The target is the probable Fe(2+)-trafficking protein from Pseudomonadota.

Target sequence: MSRTVFCRKHQQELEGLERPPFPGPAGEDVFNNISRQAWDEWTAHQTRLINEKRLNTMDKEARKYLTEQRTKFLSGDDYDKAEGYVPEKN

Starting nanobody, numbered sequentially: QVQLVESGGGLVQPGRSLRLSCAASGYTLRGNIVAWYRQAPGKQRELVASILNPANINYADSVKGRFTISRDNGKNTVYLQMNSLKPEDTAVYYCNVIFSDYWGQGTQVTVSS

A model of the two together, with the target as the first chain:
């Protein structure tokens, strides 16, 4: 039996996650207010940002950037799209 | 209850191997960047390895070629295979998602003659 949430990103009732995607208040906020669809969309976007910007997740600035982008993406506010700077492939 | 439980640590001689496990309960690791950290006495916690998926893995320079991070989403678990262990690898090892302030107890790894 799947649960439904009113997805803040998509503004409609959609299937929610079965568990919070990480601990703490931010994870509970996602669990209660973000659909599985929106979370999977974020996951795909995160992968694109990492690949296109060649982010190294060992870098503190890369981790900070990704955390900020997650918050913006899921809140429905402005976020960097994958059309930002993309290093030329060598 | 939301928990990360690290296990697999121990006392080993230099040159030996250990495999650490990190099991999450009460939340899913799916879609998260998960990392192993370590903290030696008197030092700051440092990031050792991170994984989003098999194509997005990163390591600290000090462990490249010796440590391998992997994940099994079916078991909601992340692993750290540590080969060619050195005394400077001695530390408490923790796993976490990269933006969480919630930490487990960690697992002690001691590399000594």
């Amino acid at each position: 039996m799947s649960r439904t949430v009113f997805c803040r990103k998509h503004q409609q009732e959609l299937e929610g996650l079965e568990r919070p995607p990480f601990p703490g208040p931010a994870g509970e906020d996602v669990f209660n207010n973000i659909s599985r669809q929106a979370w999977d969309e974020w996951t795909a976007h995160q992968t694109r940002l990492i690949n296109e910007k060649r982010l190294n997740t060992m870098d503190k600035e890369a981790r900070k950037y990704l955390t900020e982008q997650r918050t913006k993406f899921l809140s429905g506010d402005d976020y960097d799209k994958a059309e930002g700077y993309v290093p030329e492939k060598n | 209850q939301v928990q990360l439980v690290e296990s697999g640590g121990g006392l080993v001689q230099p040159g030996r191997s250990l495999r650490l496990s990190c099991a999450a309960s009460g939340y899913t690791l799916r879609g998260n960047i998960v990392a192993w950290y370590r903290q030696a006495p008197g030092k700051q916690r440092e990031l050792v390895a991170s994984i989003l998926n098999p194509a997005n893995i990163n390591y600290a320079d000090s462990v490249k070629g010796r440590f391998t991070i992997s994940r099994d989403n079916g078991k909601n678990t992340v692993y750290l295979q540590m080969n060619s262990l050195k005394p400077e690898d001695t530390a408490v090892y923790y796993c976490n998602v990269i933006f969480s302030d919630y930490w487990g107890q960690g697992t002690q790894v001691t590399v000594s003659s």

Every structure and effect described here comes from a computer prediction of how the two proteins meet, rather than from measurement.

## Position 59 in CDR2

What happens when the binder's tyrosine 59 changes to phenylalanine? The mutation is predicted to be tolerated, with no real gain, so the starting design stays. Either ring only grazes target Met58, suggesting that the hydroxyl matters little.

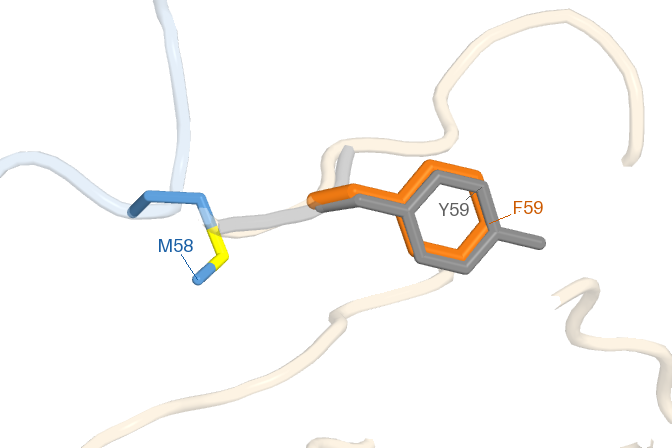
Tyrosine 59 (gray) to phenylalanine (orange), with target Met58 in blue. In every panel, a dashed line is a polar contact in that particular model; the text goes by what most predictions agree on, which may be fewer bonds.

## Position 27 in CDR1

How does tyrosine 27 to serine fare? This variant is predicted to bind more tightly and becomes the current lead. Tyrosine lies against target Pro20, Phe22 and Pro23, whereas serine hydrogen-bonds to the Pro20 backbone.

Binder Val2 now reaches Pro20 and binder Val97 meets Phe22, although binder Ser100 leaves Pro23. A small polar side chain may let this proline-rich target loop settle closer.

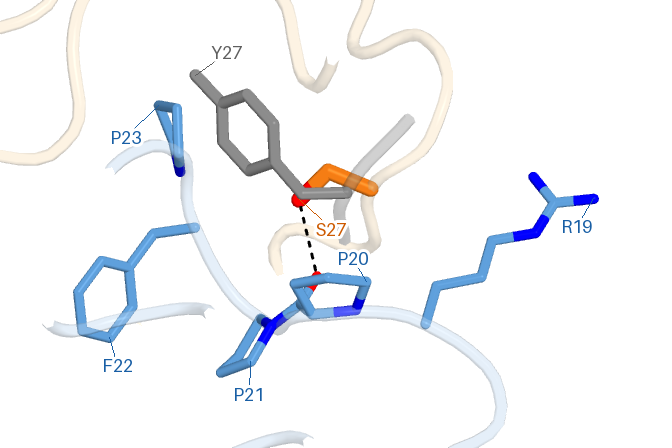
Tyrosine 27 to serine, with target residues Arg19 through Pro23.

## Position 32 in CDR1

What about asparagine 32 to leucine? The calculation favors it, and it is carried forward. Asparagine hydrogen-bonds to the backbone of target Pro21 and rests against Phe22, while leucine only brushes target Pro21 and Trp39.

Binder Val2 gains contact with Phe22, and the backbone of binder Gly26 bonds to target Arg19. Meanwhile, binder Thr28 loses its backbone bond to target Pro20, and binder Arg30 its salt bridge to target Asp40. This mixed exchange does not clearly explain the gain.

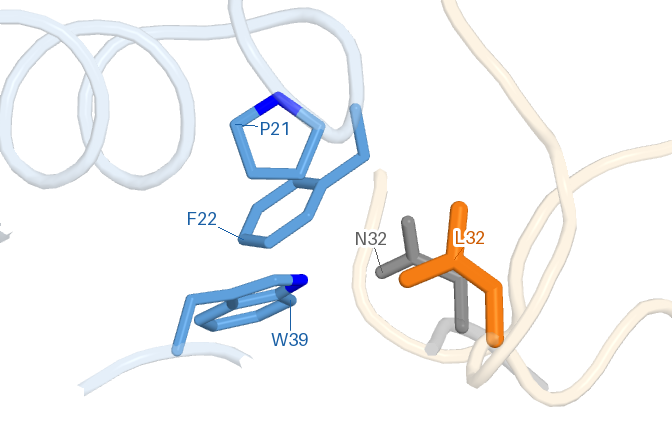
Asparagine 32 to leucine, with target Pro21, Phe22 and Trp39.

## Position 52 in CDR2

What does leucine 52 to glutamine do? The variant is predicted to bind more weakly than the current lead. Glutamine keeps leucine's contact with target Thr47 and adds a hydrogen bond to it. That bond may not repay the cost of taking a polar amide out of water.

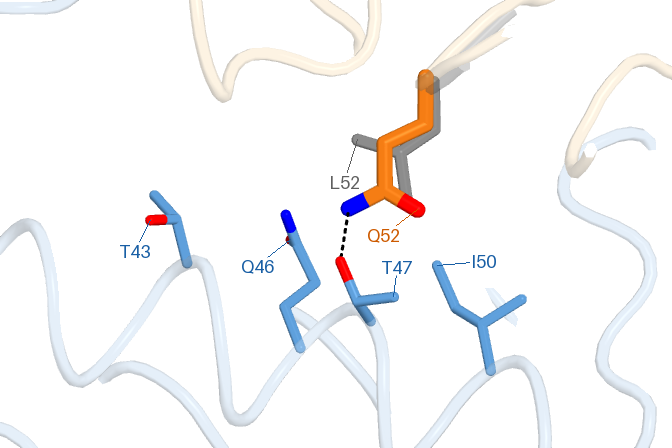
Leucine 52 to glutamine, with target Thr43, Gln46, Thr47 and Ile50.

## Position 50 in CDR2

How does serine 50 to arginine compare? It is predicted to be severely damaging. Serine hydrogen-bonds to target Thr57, but the arginine variant cannot be placed reliably on the target. A long, charged side chain probably lacks room here.

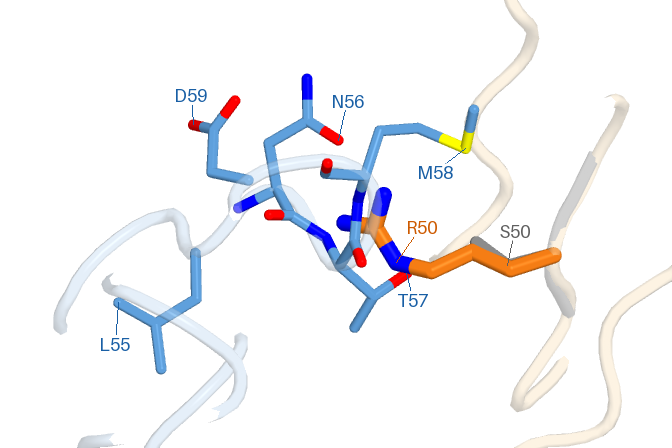
Serine 50 to arginine, overlaid on the earlier pose, with target residues Leu55 through Asp59.

## Position 102 in CDR3

What follows from tyrosine 102 to phenylalanine? Predicted binding is essentially unchanged, and tyrosine stays. It touches target Pro23, Gly24 and Pro25, while phenylalanine keeps only Pro23, and binder Asn56 loses contact with target Ile50. A ring against Pro23 may be enough.

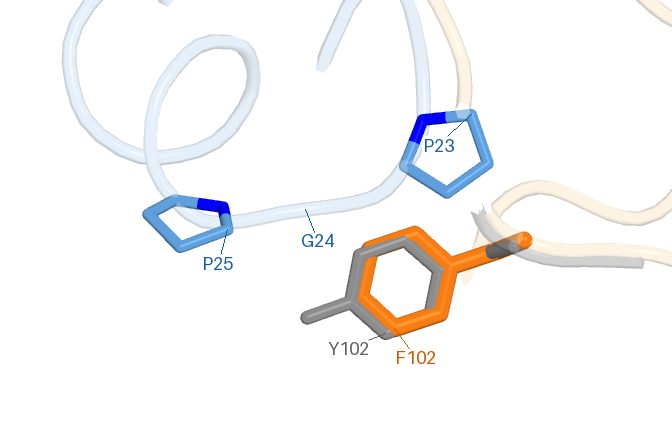
Tyrosine 102 to phenylalanine, with target Pro23, Gly24 and Pro25.

## Position 58 in CDR2

And asparagine 58 to leucine? The calculation strongly disfavors it. Asparagine sits against the target's Asn56 and Met58, while the leucine variant yields no trustworthy arrangement. The two side chains are similar in size, which points to the polar amide as the important feature.

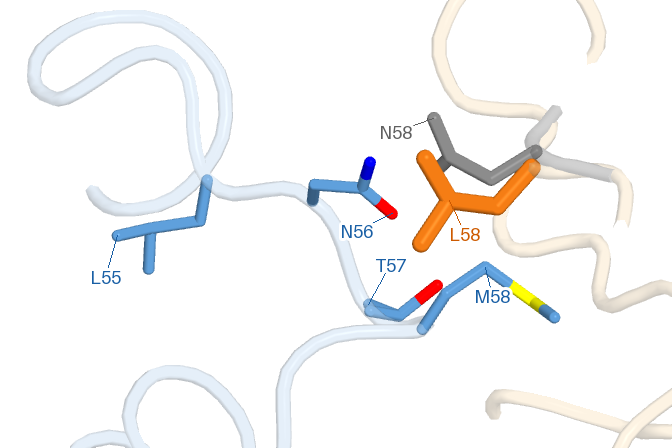
Asparagine 58 to leucine, overlaid on the earlier pose, with target residues Leu55 through Met58.

## Position 31 in CDR1

What is the effect of glycine 31 to serine? It is computed to be neutral, so glycine remains. A hydrogen bond from glycine's backbone to target Gln46 gives way to contact between serine and target Thr43, apparently an even trade.

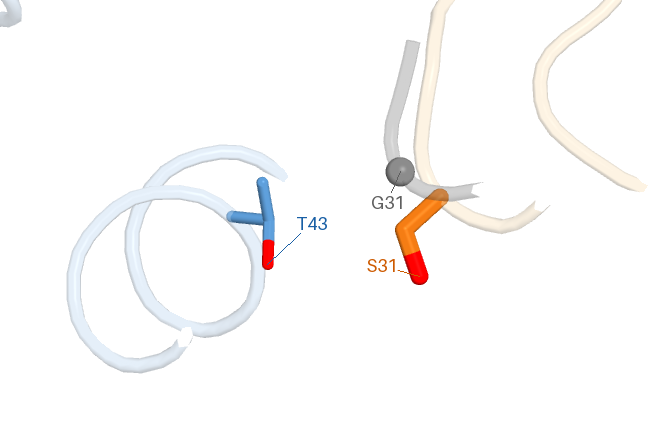
Glycine 31 to serine, with target Thr43.

## Position 97 in CDR3

How does valine 97 to glycine turn out? Weaker binding is predicted. Valine rests against target Phe22, whereas glycine makes no lasting contact, and binder Val2 loses Phe22 too.

Binder Arg30 regains its salt bridge to target Asp40, and binder Ser100 returns to target Pro23. These gains seem insufficient to replace the nonpolar cover around Phe22.

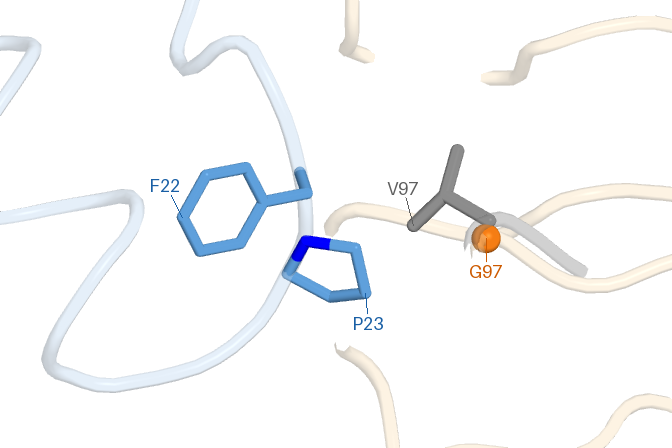
Valine 97 to glycine, with target Phe22 and Pro23.

## Back to position 27

What comes of serine 27 to arginine? This variant is predicted to bind far more weakly. Serine hydrogen-bonds to the backbone of target Pro20, but with arginine the binder's placement is uncertain. As with tyrosine, bulk may keep the target loop from settling in.

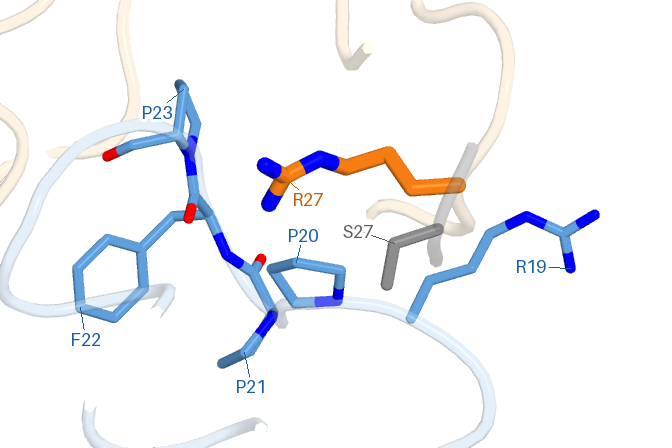
Serine 27 to arginine, with target residues Arg19 through Pro23.

## Position 33 in CDR1

Where does isoleucine 33 to threonine leave the design? The mutation is computed to be highly unfavorable. Isoleucine nestles among target Gln46, Ile50 and Thr57, and no dependable complex emerges with threonine. The smaller, more polar residue probably fills that space poorly.

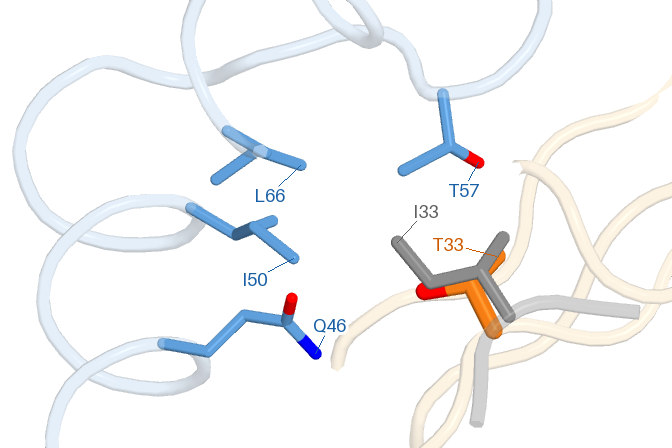
Isoleucine 33 to threonine, with target Gln46, Ile50, Thr57 and Leu66.

## Position 98 in CDR3

What about isoleucine 98 to glutamate? It is predicted to be highly advantageous, and this variant becomes the current lead. Isoleucine leans on target Arg63. Glutamate instead forms a salt bridge with target Arg70, bonds to it through its own backbone, hydrogen-bonds to target Gln46 and touches target Phe22. Pairing a carboxylate with a positive charge and a hydrogen-bond donor likely drives the gain.

Other contacts shift too. Binder Leu4 meets target Pro23, binder Ser27 meets target Pro21, and binder Phe99 trades target Leu66 for Thr57. Binder Gly31 and Ile33 let go of Gln46 and Thr57, respectively.

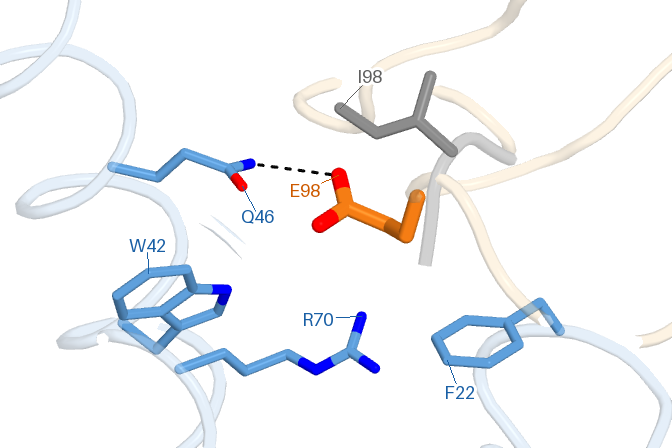
Isoleucine 98 to glutamate, with the old binder overlaid on the new pose beside target Phe22, Trp42, Gln46 and Arg70.

## Back to position 52

How does leucine 52 to histidine fare? It is disfavored by the calculation. Histidine retains leucine's contact with target Thr47 and also reaches Ile50. The added contact does not explain the loss, though a flat, polar ring may suit this helix less well.

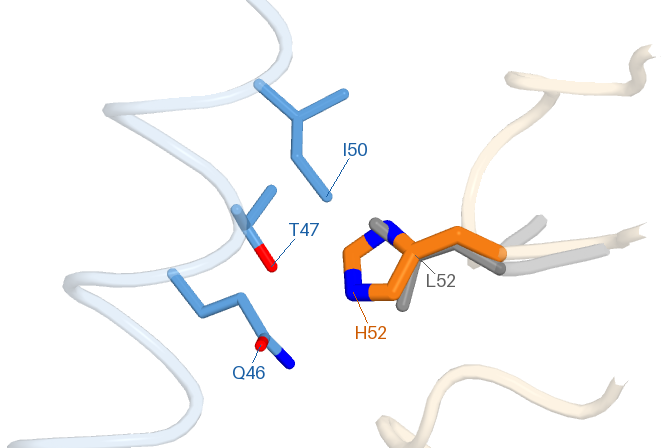
Leucine 52 to histidine, with target Gln46, Thr47 and Ile50.

## Back to position 50

What does serine 50 to glutamate do? Much weaker binding is predicted. Like serine, glutamate hydrogen-bonds to target Thr57. It also presses against Thr57 and target Met58 and bonds to the latter's backbone.

Elsewhere, binder Ser27 shifts toward target Pro20, and binder Phe99 and Ser100 gain contacts. However, binder Leu47 loses target Arg63, and binder Asn56 loses target Ile50. Together with the arginine result, this suggests that long side chains here disturb the wider fit.

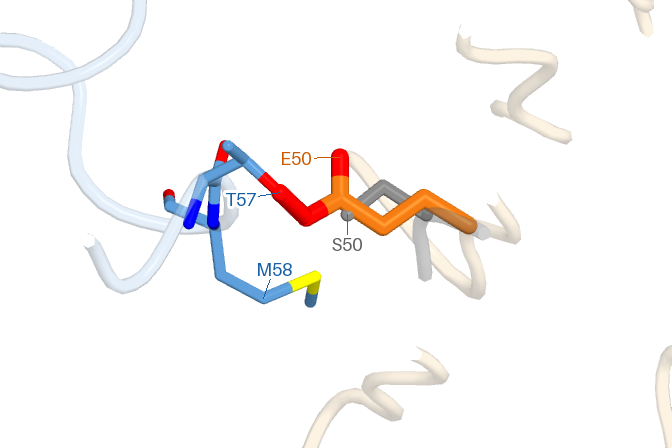
Serine 50 to glutamate, with target Thr57 and Met58.

## Back to position 98

What happens with glutamate 98 to histidine? The mutation is computed to be very unfavorable. Histidine still touches target Phe22 and hydrogen-bonds to target Arg70, but the salt bridge and the bond to target Gln46 disappear. Isoleucine lacks these too, supporting a central role for the carboxylate.

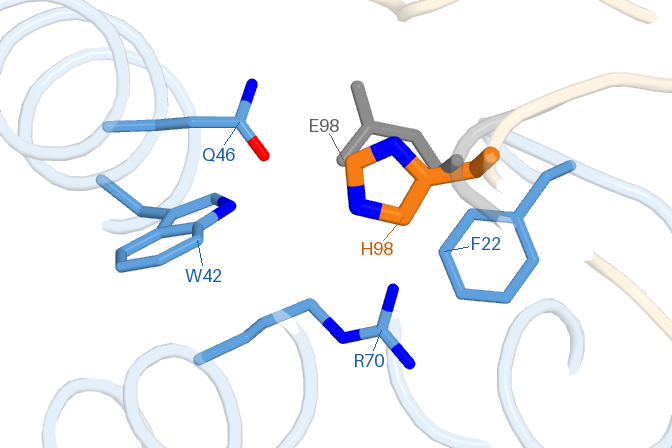
Glutamate 98 to histidine, with target Phe22, Trp42, Gln46 and Arg70.

## Position 52 again

How does leucine 52 to phenylalanine compare? The calculation disfavors it heavily. Leucine touches only target Thr47, while phenylalanine spreads across Gln46, Thr47 and Ile50. Because this nonpolar ring loses out along with glutamine and histidine, leucine's size and shape probably matter as well as its hydrophobicity.

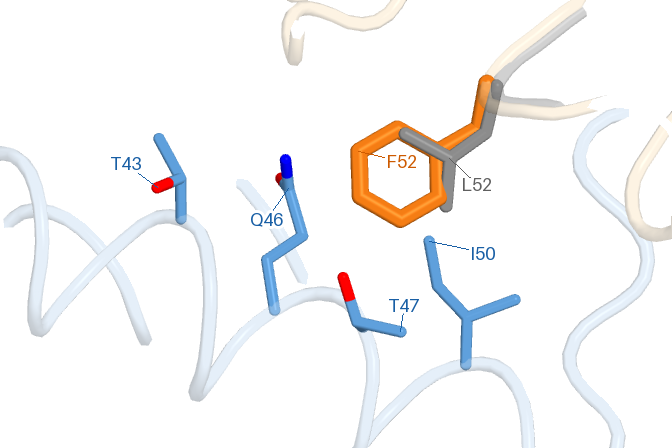
Leucine 52 to phenylalanine, with target Thr43, Gln46, Thr47 and Ile50.

## Position 27 again

What is the effect of serine 27 to valine? It is predicted to be very damaging. In the current lead, serine both touches target Pro21 and hydrogen-bonds to its backbone. Valine keeps the contact without the bond, suggesting that the hydroxyl matters alongside small size.

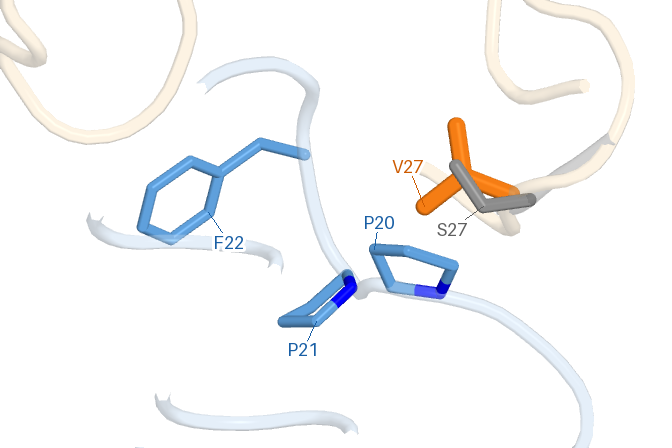
Serine 27 to valine, with target Pro20, Pro21 and Phe22.

## What this target wants

The best design carries tyrosine 27 to serine, asparagine 32 to leucine and isoleucine 98 to glutamate. It is predicted to bind much more tightly than the starting nanobody, with a confidently modelled interface.

Final sequence: QVQLVESGGGLVQPGRSLRLSCAASGSTLRGLIVAWYRQAPGKQRELVASILNPANINYADSVKGRFTISRDNGKNTVYLQMNSLKPEDTAVYYCNVEFSDYWGQGTQVTVSS

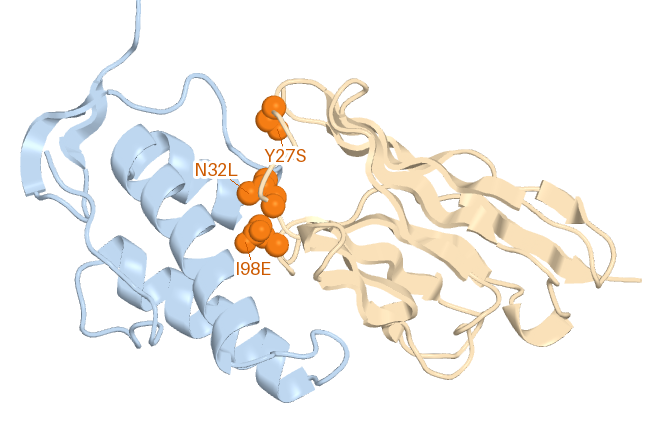
The final complex, with the target in pale blue, the binder in pale orange and the mutated side chains as orange spheres.

Along the target's loop from Pro20 to Pro23, the predictions favor a small hydrogen-bond donor at binder position 27 and nonpolar cover for target Phe22, such as binder Val97 provides. Leucine is preferred to asparagine at binder position 32, for unclear reasons.

Against the target's helices, they favor a negative charge at binder position 98, facing target Arg70 and Gln46. They also favor branched, nonpolar residues: binder Ile33 on target Gln46 and Ile50, and binder Leu52 on target Thr47. Beside the target's loop from Asn56 to Met58, the binder's compact, polar Ser50 and Asn58 are preferred.

Conservative mutations at binder positions 31, 59 and 102 are predicted to be tolerated. The calculations argue against bulk or a missing hydroxyl at 27, long charged side chains at 50, and glutamine, histidine or phenylalanine at 52. They likewise disfavor threonine at 33, leucine at 58, glycine at 97 and loss of the carboxylate at 98.